Scientist: How does a nanobody grip a site where glycine-rich strands offer mostly backbone, amid aromatic and charged side chains? The target is a YggL family protein from Cupriavidus, possibly one domain of it.

Target: MKGAKRYNCRQRKKLRVGEFQEMGFEFSAELASDALALDRDDLIDSFLDEAVEANALLMGGGINDGVLAGFIISGALRGSVTPEQRQAVEQWLQASSIYENVQVRPLRDAWHGWS

Starting nanobody, numbered sequentially: QVQLQESGGGLVQPGGSLRLSCAASGLVGIISMVGWFRQAPGKEREFVAMIQIFFPGTDYADSVKGRFTISRDNGKNTVYLQMDSLKPEDTAVYYCAASVWFSGNGRDPDDYDSWGQGTQVTVSS

The two are predicted to dock like this:
């Protein structure tokens, strides 16, 4: 199972644990020009493993037109993202040679809207 | 969990217009794309249109290009399908669907995690 179906299954199983009462955050980062040829599935897996799930977080989003973007929530049942977890994701992206122009937005309610 | 509710279906004459709505509730912040699909009796569910949430971009089936417009109102967590110049072959149950992940063109119904219950559109002279 590859592509969108693979990632939907991975994230969907975790997200179906129950209702979330949570703060999360929106983010984006551009792929560096020499990273555009890299396998998108491998880039996504590394980000999910090392920046998102390693910090007890989950996300929805993807990579499109050279941009990684999405919304990150707590992996804890009914938990909220902490400022420290948000900072950890931002620092991981900023330290990477693969991503540039990192933008991490303020915490907001994951249940009340698209920005 | 994400819940989707379609509305706006009905009976319309050929050449007429309808606007379908897909209202999203629950954990809507992680929705990455919303699509519209349709299914006529005895046929497979087919792609109609898709809008991305975290990226600019829309996509349309060739059969509806120029006649249908997908849009969204972020303040209401609602995606719209404006259907103009309707034809009898547009008659179907229309479903909205959402996915937390975008990594393709969004045309495959298997890529969507959540589905509405559908709204009937009937185009009849």
């Amino acid at each position: 199972m590859k592509g969108a179906k693979r990632y939907n299954c991975r994230q969907r199983k975790k997200l179906r644990v129950g209702e979330f009462q949570e703060m999360g955050f929106e983010f984006s980062a551009e792929l560096a020009s020499d990273a555009l040829a890299l396998d998108r599935d491998d880039l996504i897996d590394s980000f999910l493993d090392e920046a998102v799930e390693a910090n007890a977080l989950l996300m929805g989003g993807g990579i499109n037109d050279g941009v990684l973007a999405g919304f990150i929530i707590s992996g804890a049942l009914r938990g909220s993202v902490t400022p420290e977890q948000r900072q950890a994701v931002e620092q991981w992206l900023q330290a990477s040679s693969i991503y540039e122009n990192v933008q991490v937005r303020p915490l907001r309610d994951a249940w009340h809207g698209w920005s | 969990q994400v819940q989707l509710q379609e509305s706006g279906g009905g009976l319309v004459q050929p050449g007429g217009s309808l606007r379908l709505s897909c209202a999203a509730s629950g954990l809507v912040g992680i929705i990455s794309m919303v699509g519209w699909f349709r299914q006529a009796p005895g046929k497979e569910r087919e792609f109609v249109a898709m809008i991305q949430i975290f990226f600019p971009g829309t996509d349309y089936a060739d059969s509806v290009k120029g006649r249908f417009t997908i849009s969204r109102d972020n303040g209401k967590n609602t995606v719209y399908l404006q259907m103009d110049s309707l034809k009898p072959e547009d008659t179907a149950v229309y479903y909205c669907a959402a996915s937390v992940w975008f990594s393709g063109n969004g045309r495959d119904p298997d890529d969507y995690d959540s589905w509405g219950q559908g709204t009937q559109v009937t185009v009849s002279s």

Colleague: All structures and outcomes here come from computation, not experiment. Each variant is compared with the parent sequence, the best design so far. Substitutions are always in the nanobody.

Scientist: What does G29P/I53R do? Gly29 in CDR1 forms a backbone hydrogen bond with target Ala110, and Ile53 in CDR2 lies against target Trp114.

Colleague: The modelled interaction gets stronger, and this becomes the parent sequence. In a shifted pose, Pro29 trades that bond for packing against target Phe71, Ile73, Ala110 and Trp111. Arg53 still meets Trp114, despite the nearby positive charge of target Arg108. Proline's nonpolar ring plausibly helps, but neither substitution is tested alone.

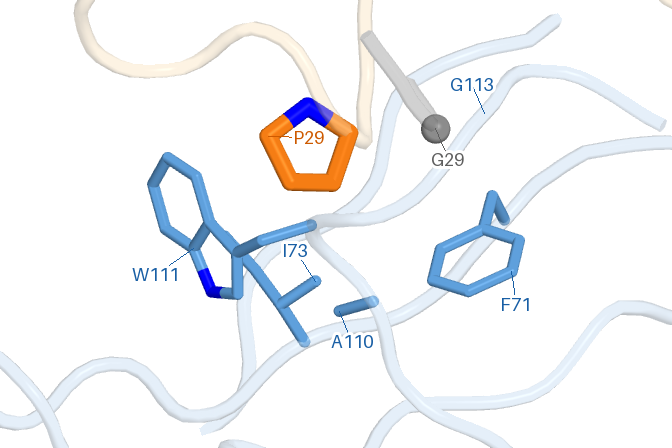
G29P, old residue gray and new orange, with target Phe71, Ile73, Ala110 and Trp111 in blue. These views use one predicted model apiece and draw its polar contacts as dashes; the text goes by what most predictions agree on, which may be fewer bonds.

Scientist: And I31N/F102I? Ile31 in CDR1 touches target Trp114, while Phe102 in CDR3 pairs backbones with target Gly61 and contacts Asn64.

Colleague: It is far inferior by the score. No reliable pose emerges, so contacts cannot explain why.

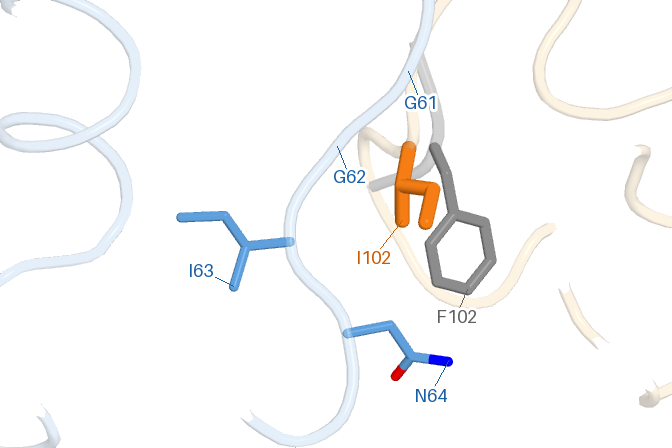
F102I laid onto the earlier pose, near target Gly61 and Asn64.

Scientist: R53M/F55Q alters CDR2, where Arg53 meets target Trp114 and Phe55 covers target Gly62, Ile63, Asn64, Val67 and Ala69.

Colleague: The modelled interaction weakens. The pose moves, with Met53 keeping Trp114. Gln55 hydrogen-bonds to Asn64's backbone but covers less of the strands, probably a poor exchange for a broad ring.

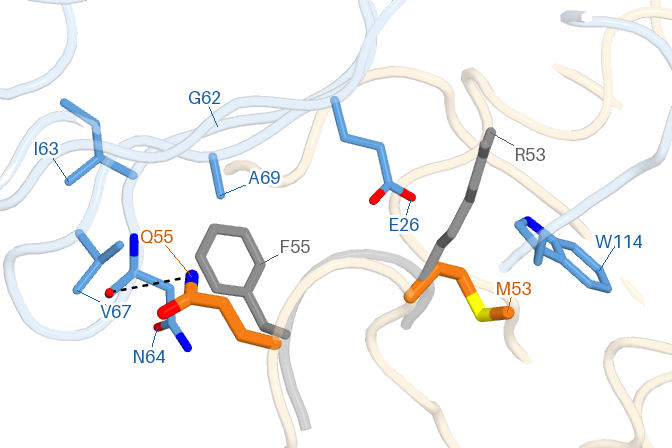
R53M/F55Q with target Asn64, Val67 and Trp114.

Scientist: What about F54Y/W101D? Phe54 in CDR2 rests on target Gly61, Ala69, Gly70 and Phe71, and Trp101 in CDR3 on target Ile44, Met59, Gly61 and Gly62.

Colleague: By the score, it is greatly inferior. Tyr54 retains most contacts, whereas Asp101 only grazes Gly61. A short, charged side chain likely suits that nonpolar patch badly, though tyrosine may contribute.

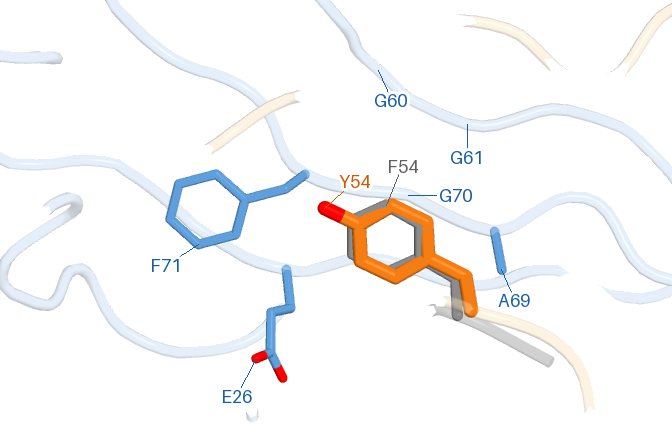
F54Y beside target Gly61, Gly70 and Phe71.

Scientist: G26R/L27A changes two CDR1 residues that skim target Trp111, with Leu27 also brushing target Ile73.

Colleague: That variant is inferior by the score. Arg26 reaches target Val17 and Ala27 meets Trp111, but binder Val28 loses its packing and hydrogen bond with target Trp114, which may outweigh those gains.

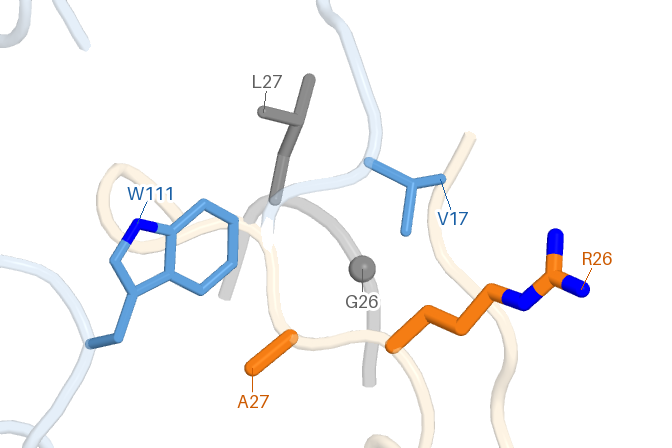
G26R/L27A near target Val17 and Trp111, with the old binder laid onto the new pose.

Scientist: V28D/F102L changes Val28 itself, along with Phe102 beside target Gly61 and Asn64. What follows?

Colleague: A weaker modelled interaction. Leu102 preserves both contacts, while Asp28 leaves target Trp114 and hardly reaches Trp111, suggesting that losing valine is the larger cost.

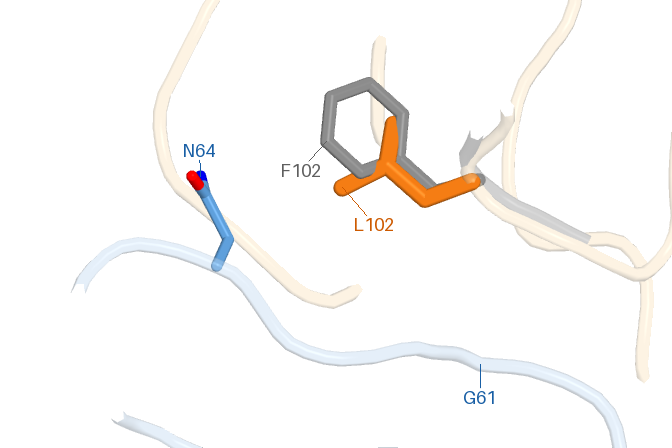
F102L beside target Gly61 and Asn64.

Scientist: How does R53G/W101F fare? Arg53 contacts target Trp114, and Trp101 the target patch around Ile44 and Met59.

Colleague: It is much inferior by the score, with no dependable placement. Glycine might loosen CDR2, but there are no contacts to confirm that.

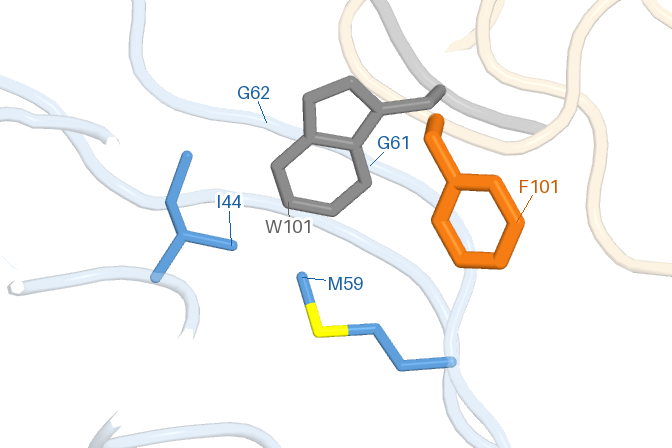
W101F laid onto the earlier pose, near target Ile44 and Met59.

Scientist: And S32P/Q52S? Ser32 in CDR1 sits against target Gly61, and Gln52 in CDR2 lightly touches target Asn64.

Colleague: This is also far inferior by the score. Its pose is uncertain, so distortion of CDR1 by proline is only a guess.

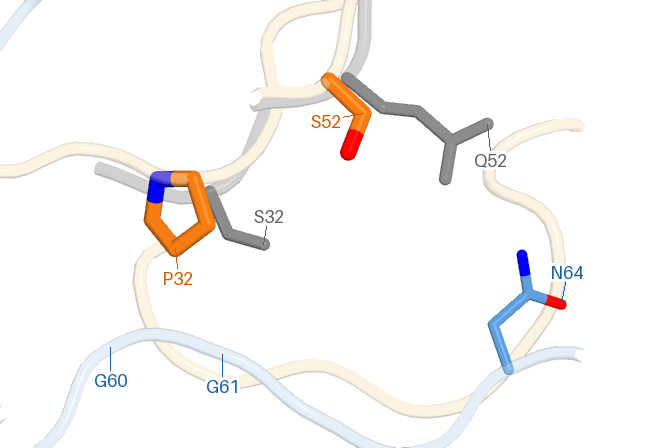
S32P/Q52S with target Gly60, Gly61 and Asn64.

Scientist: F54A/W101Y replaces the ring lying on target Gly70 and Phe71 and the one on target Ile44 and Met59.

Colleague: The modelled interaction gets weaker. Ala54 touches only target Ala69, Tyr101 meets target Leu48 and Met59, and binder Pro29 loses Phe71. Reduced coverage of the strands is a likely cause.

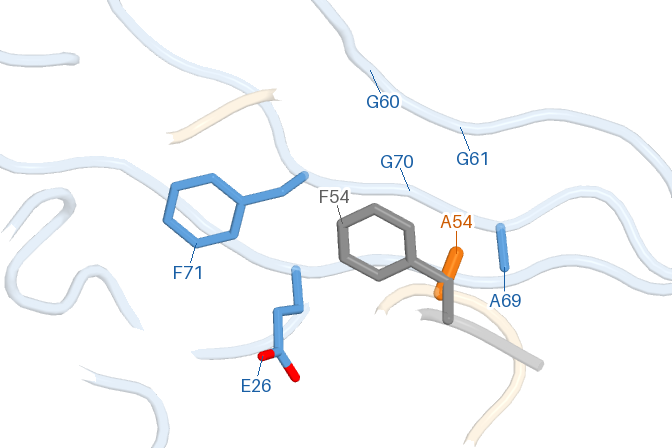
F54A beside target Ala69, Gly70 and Phe71.

Scientist: What of P29Q/I31Y? Pro29 nestles among target Phe71, Ile73, Ala110 and Trp111, and Ile31 adjoins target Trp114.

Colleague: By the score, the pair is inferior. Gln29 hydrogen-bonds to the target backbone at Ala110, His112 and Gly113 but gives up Ile73 and Trp111, and Tyr31 scarcely meets Trp114. The bonds apparently do not repay the lost packing.

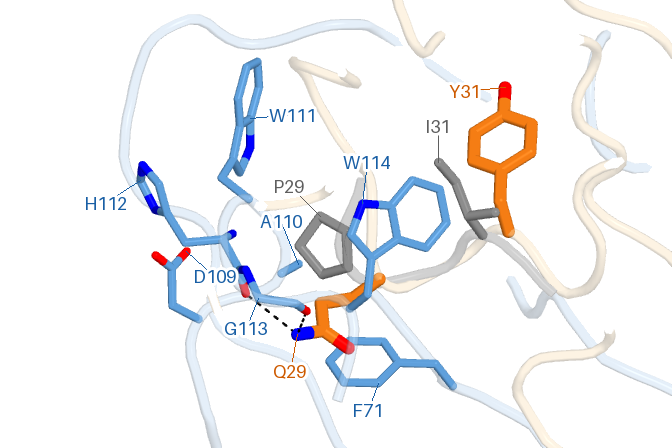
P29Q/I31Y near target Phe71, Ala110 and Trp114, with the old binder laid onto the new pose.

Scientist: P29W/W101Y changes that same proline, plus Trp101 on target Ile44, Met59, Gly61 and Gly62.

Colleague: It weakens the modelled interaction. The binder repositions, Trp29 misses target Trp111, and Tyr101 keeps only Ile44. Either ring may fit less closely.

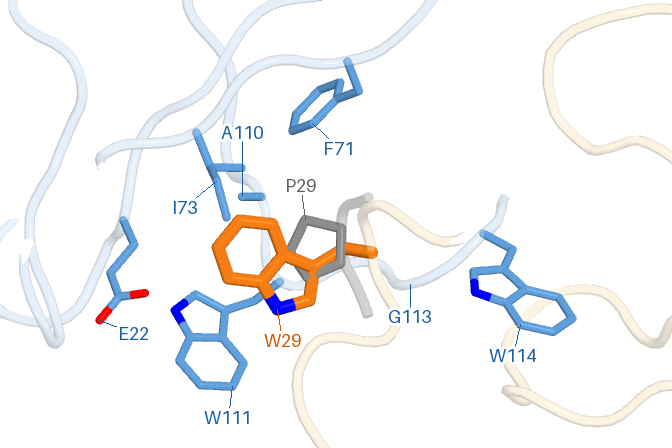
P29W with target Phe71, Ile73, Ala110 and Trp111.

Scientist: And V100L/G104D in CDR3? Val100 pairs backbones with target Gly61, while Gly104 has no consistent partner.

Colleague: This variant is superior by the score and becomes the parent sequence. Leu100 keeps the backbone bond, and Asp104 forms a salt bridge with target Arg40. Binder Ile30 and Trp101 also gain target Phe71 and Tyr7, respectively. Charge pairing is a plausible reason, although leucine may share the credit.

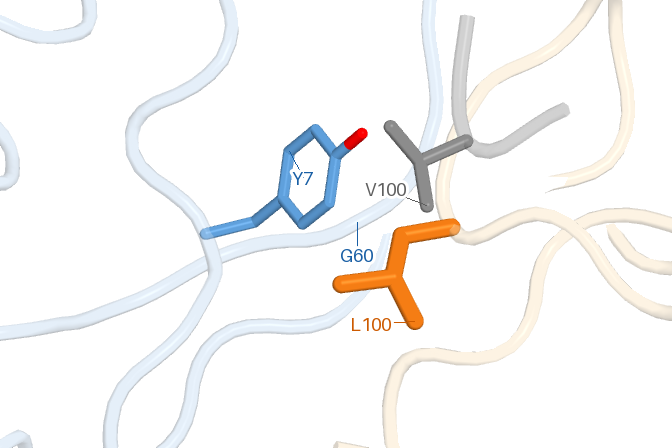
V100L near target Tyr7 and Gly60.

Scientist: F54Q/F55Q replaces both CDR2 rings on the target strands, around Gly61, Val67 and Phe71.

Colleague: The modelled interaction becomes weaker. Both glutamines make only glancing contacts, and binder Val28 and Val79 lose target Trp114. Flexible amides probably cover this surface less well than flat rings.

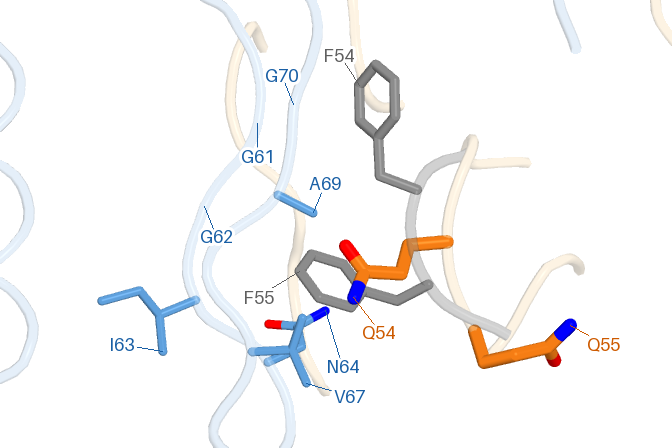
F54Q/F55Q with target Gly61, Asn64, Val67 and Ala69.

Scientist: What about L100M/W101L? Leu100 bonds to target Gly61, and Trp101 now touches target Tyr7, Ile44, Leu48, Met59 and Gly61.

Colleague: It is about level by the score, so the parent sequence stays. Met100 retains the backbone bond, and Leu101 holds Ile44 and Leu48. An aliphatic side chain seems tolerable there, perhaps helped by new contacts elsewhere with target Gly60 and Gly61.

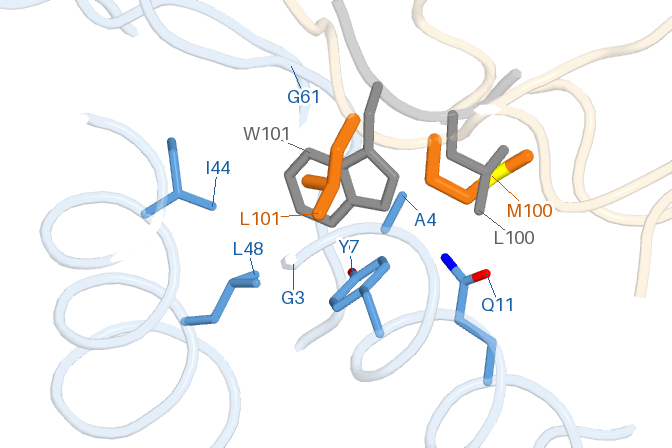
L100M/W101L near target Tyr7, Ile44, Leu48 and Gly61.

Scientist: F55N/F102Y alters two residues that both touch target Ile63 and Asn64.

Colleague: The result is inferior by the score. Asn55 hydrogen-bonds to Asn64's backbone without the former packing, and Tyr102 keeps its bond to target Gly61 but loses Ile63. Less nonpolar contact may be responsible.

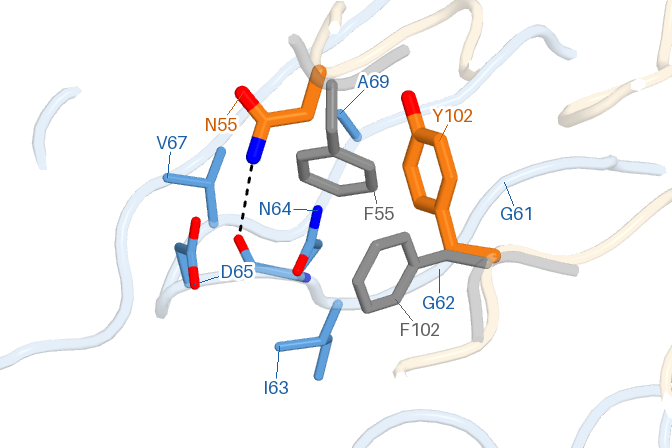
F55N/F102Y beside target Gly61, Ile63 and Asn64.

Scientist: And F54I/F55Q, at the two rings that share target Ala69?

Colleague: The modelled interaction is weaker. In an altered pose, Ile54 meets only target Asn64, which Gln55 just brushes. Hydrophobicity at binder position 54 seems insufficient, at least alongside Gln55.

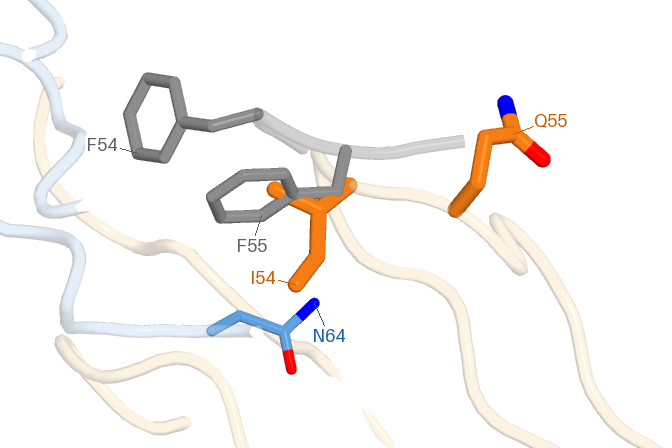
F54I/F55Q near target Asn64, with the old binder laid onto the new pose.

Scientist: P29R/L100V changes the proline against target Phe71, Ile73 and Trp111, and restores valine opposite target Gly61.

Colleague: The modelled interaction gets much weaker. The binder shifts, with Val100 keeping its backbone bond. Arg29 gains hydrogen bonds to the target backbone but loses Ile73 and Trp111 and approaches target Arg108. Since earlier parent sequences carry Val100, repulsion and lost packing at Arg29 are the likelier causes.

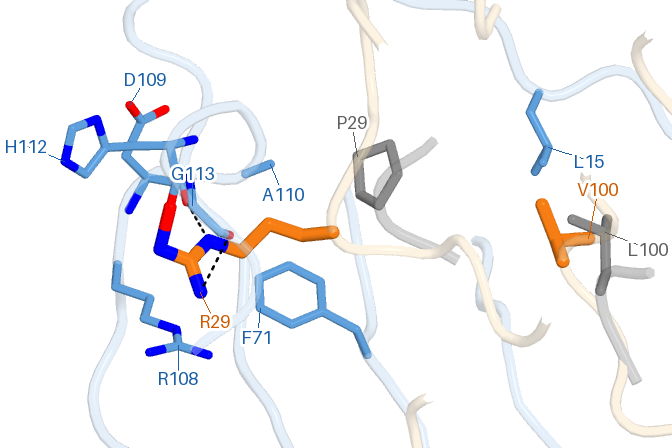
P29R/L100V with target Phe71, Arg108 and Ala110.

Scientist: Which design is best overall?

Colleague: The one carrying G29P/I53R/V100L/G104D. It is far superior to the start by the score, with a confidently predicted interface.

Final sequence: QVQLQESGGGLVQPGGSLRLSCAASGLVPIISMVGWFRQAPGKEREFVAMIQRFFPGTDYADSVKGRFTISRDNGKNTVYLQMDSLKPEDTAVYYCAASLWFSDNGRDPDDYDSWGQGTQVTVSS

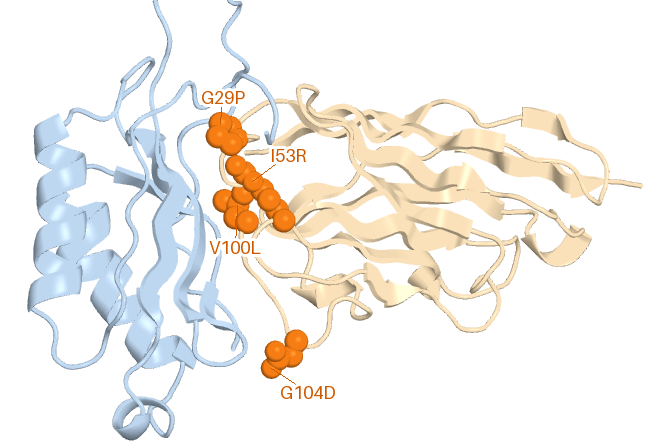
The final complex, target pale blue and binder pale orange, with side chains that differ from the start as orange spheres.

Scientist: What does this target want from a binder?

Colleague: The predictions favor broad nonpolar packing, though paired substitutions leave individual contributions uncertain. Compact Pro29 suits the target's Phe71, Ile73 and Trp111 patch, and the flat rings of binder Phe54 and Phe55 cover the glycine-rich strands. Target Trp114 is surrounded by binder Val28, Ile31, Val34 and Arg53, with framework Arg72 and Val79.

In CDR3, they favor backbone bonds from positions 100 and 102 to target Gly61, which survive several side-chain changes. Binder position 101 suits a large hydrophobic residue, tryptophan or, alongside Met100, leucine. An acidic residue at 104 can pair with target Arg40.

They disfavor variants that shrink the CDR2 rings or swap them for amides, put aspartate at binder position 28 or 101, or replace Pro29, especially with a positive charge near target Arg108. Extra hydrogen bonds do not appear to make up for lost packing here.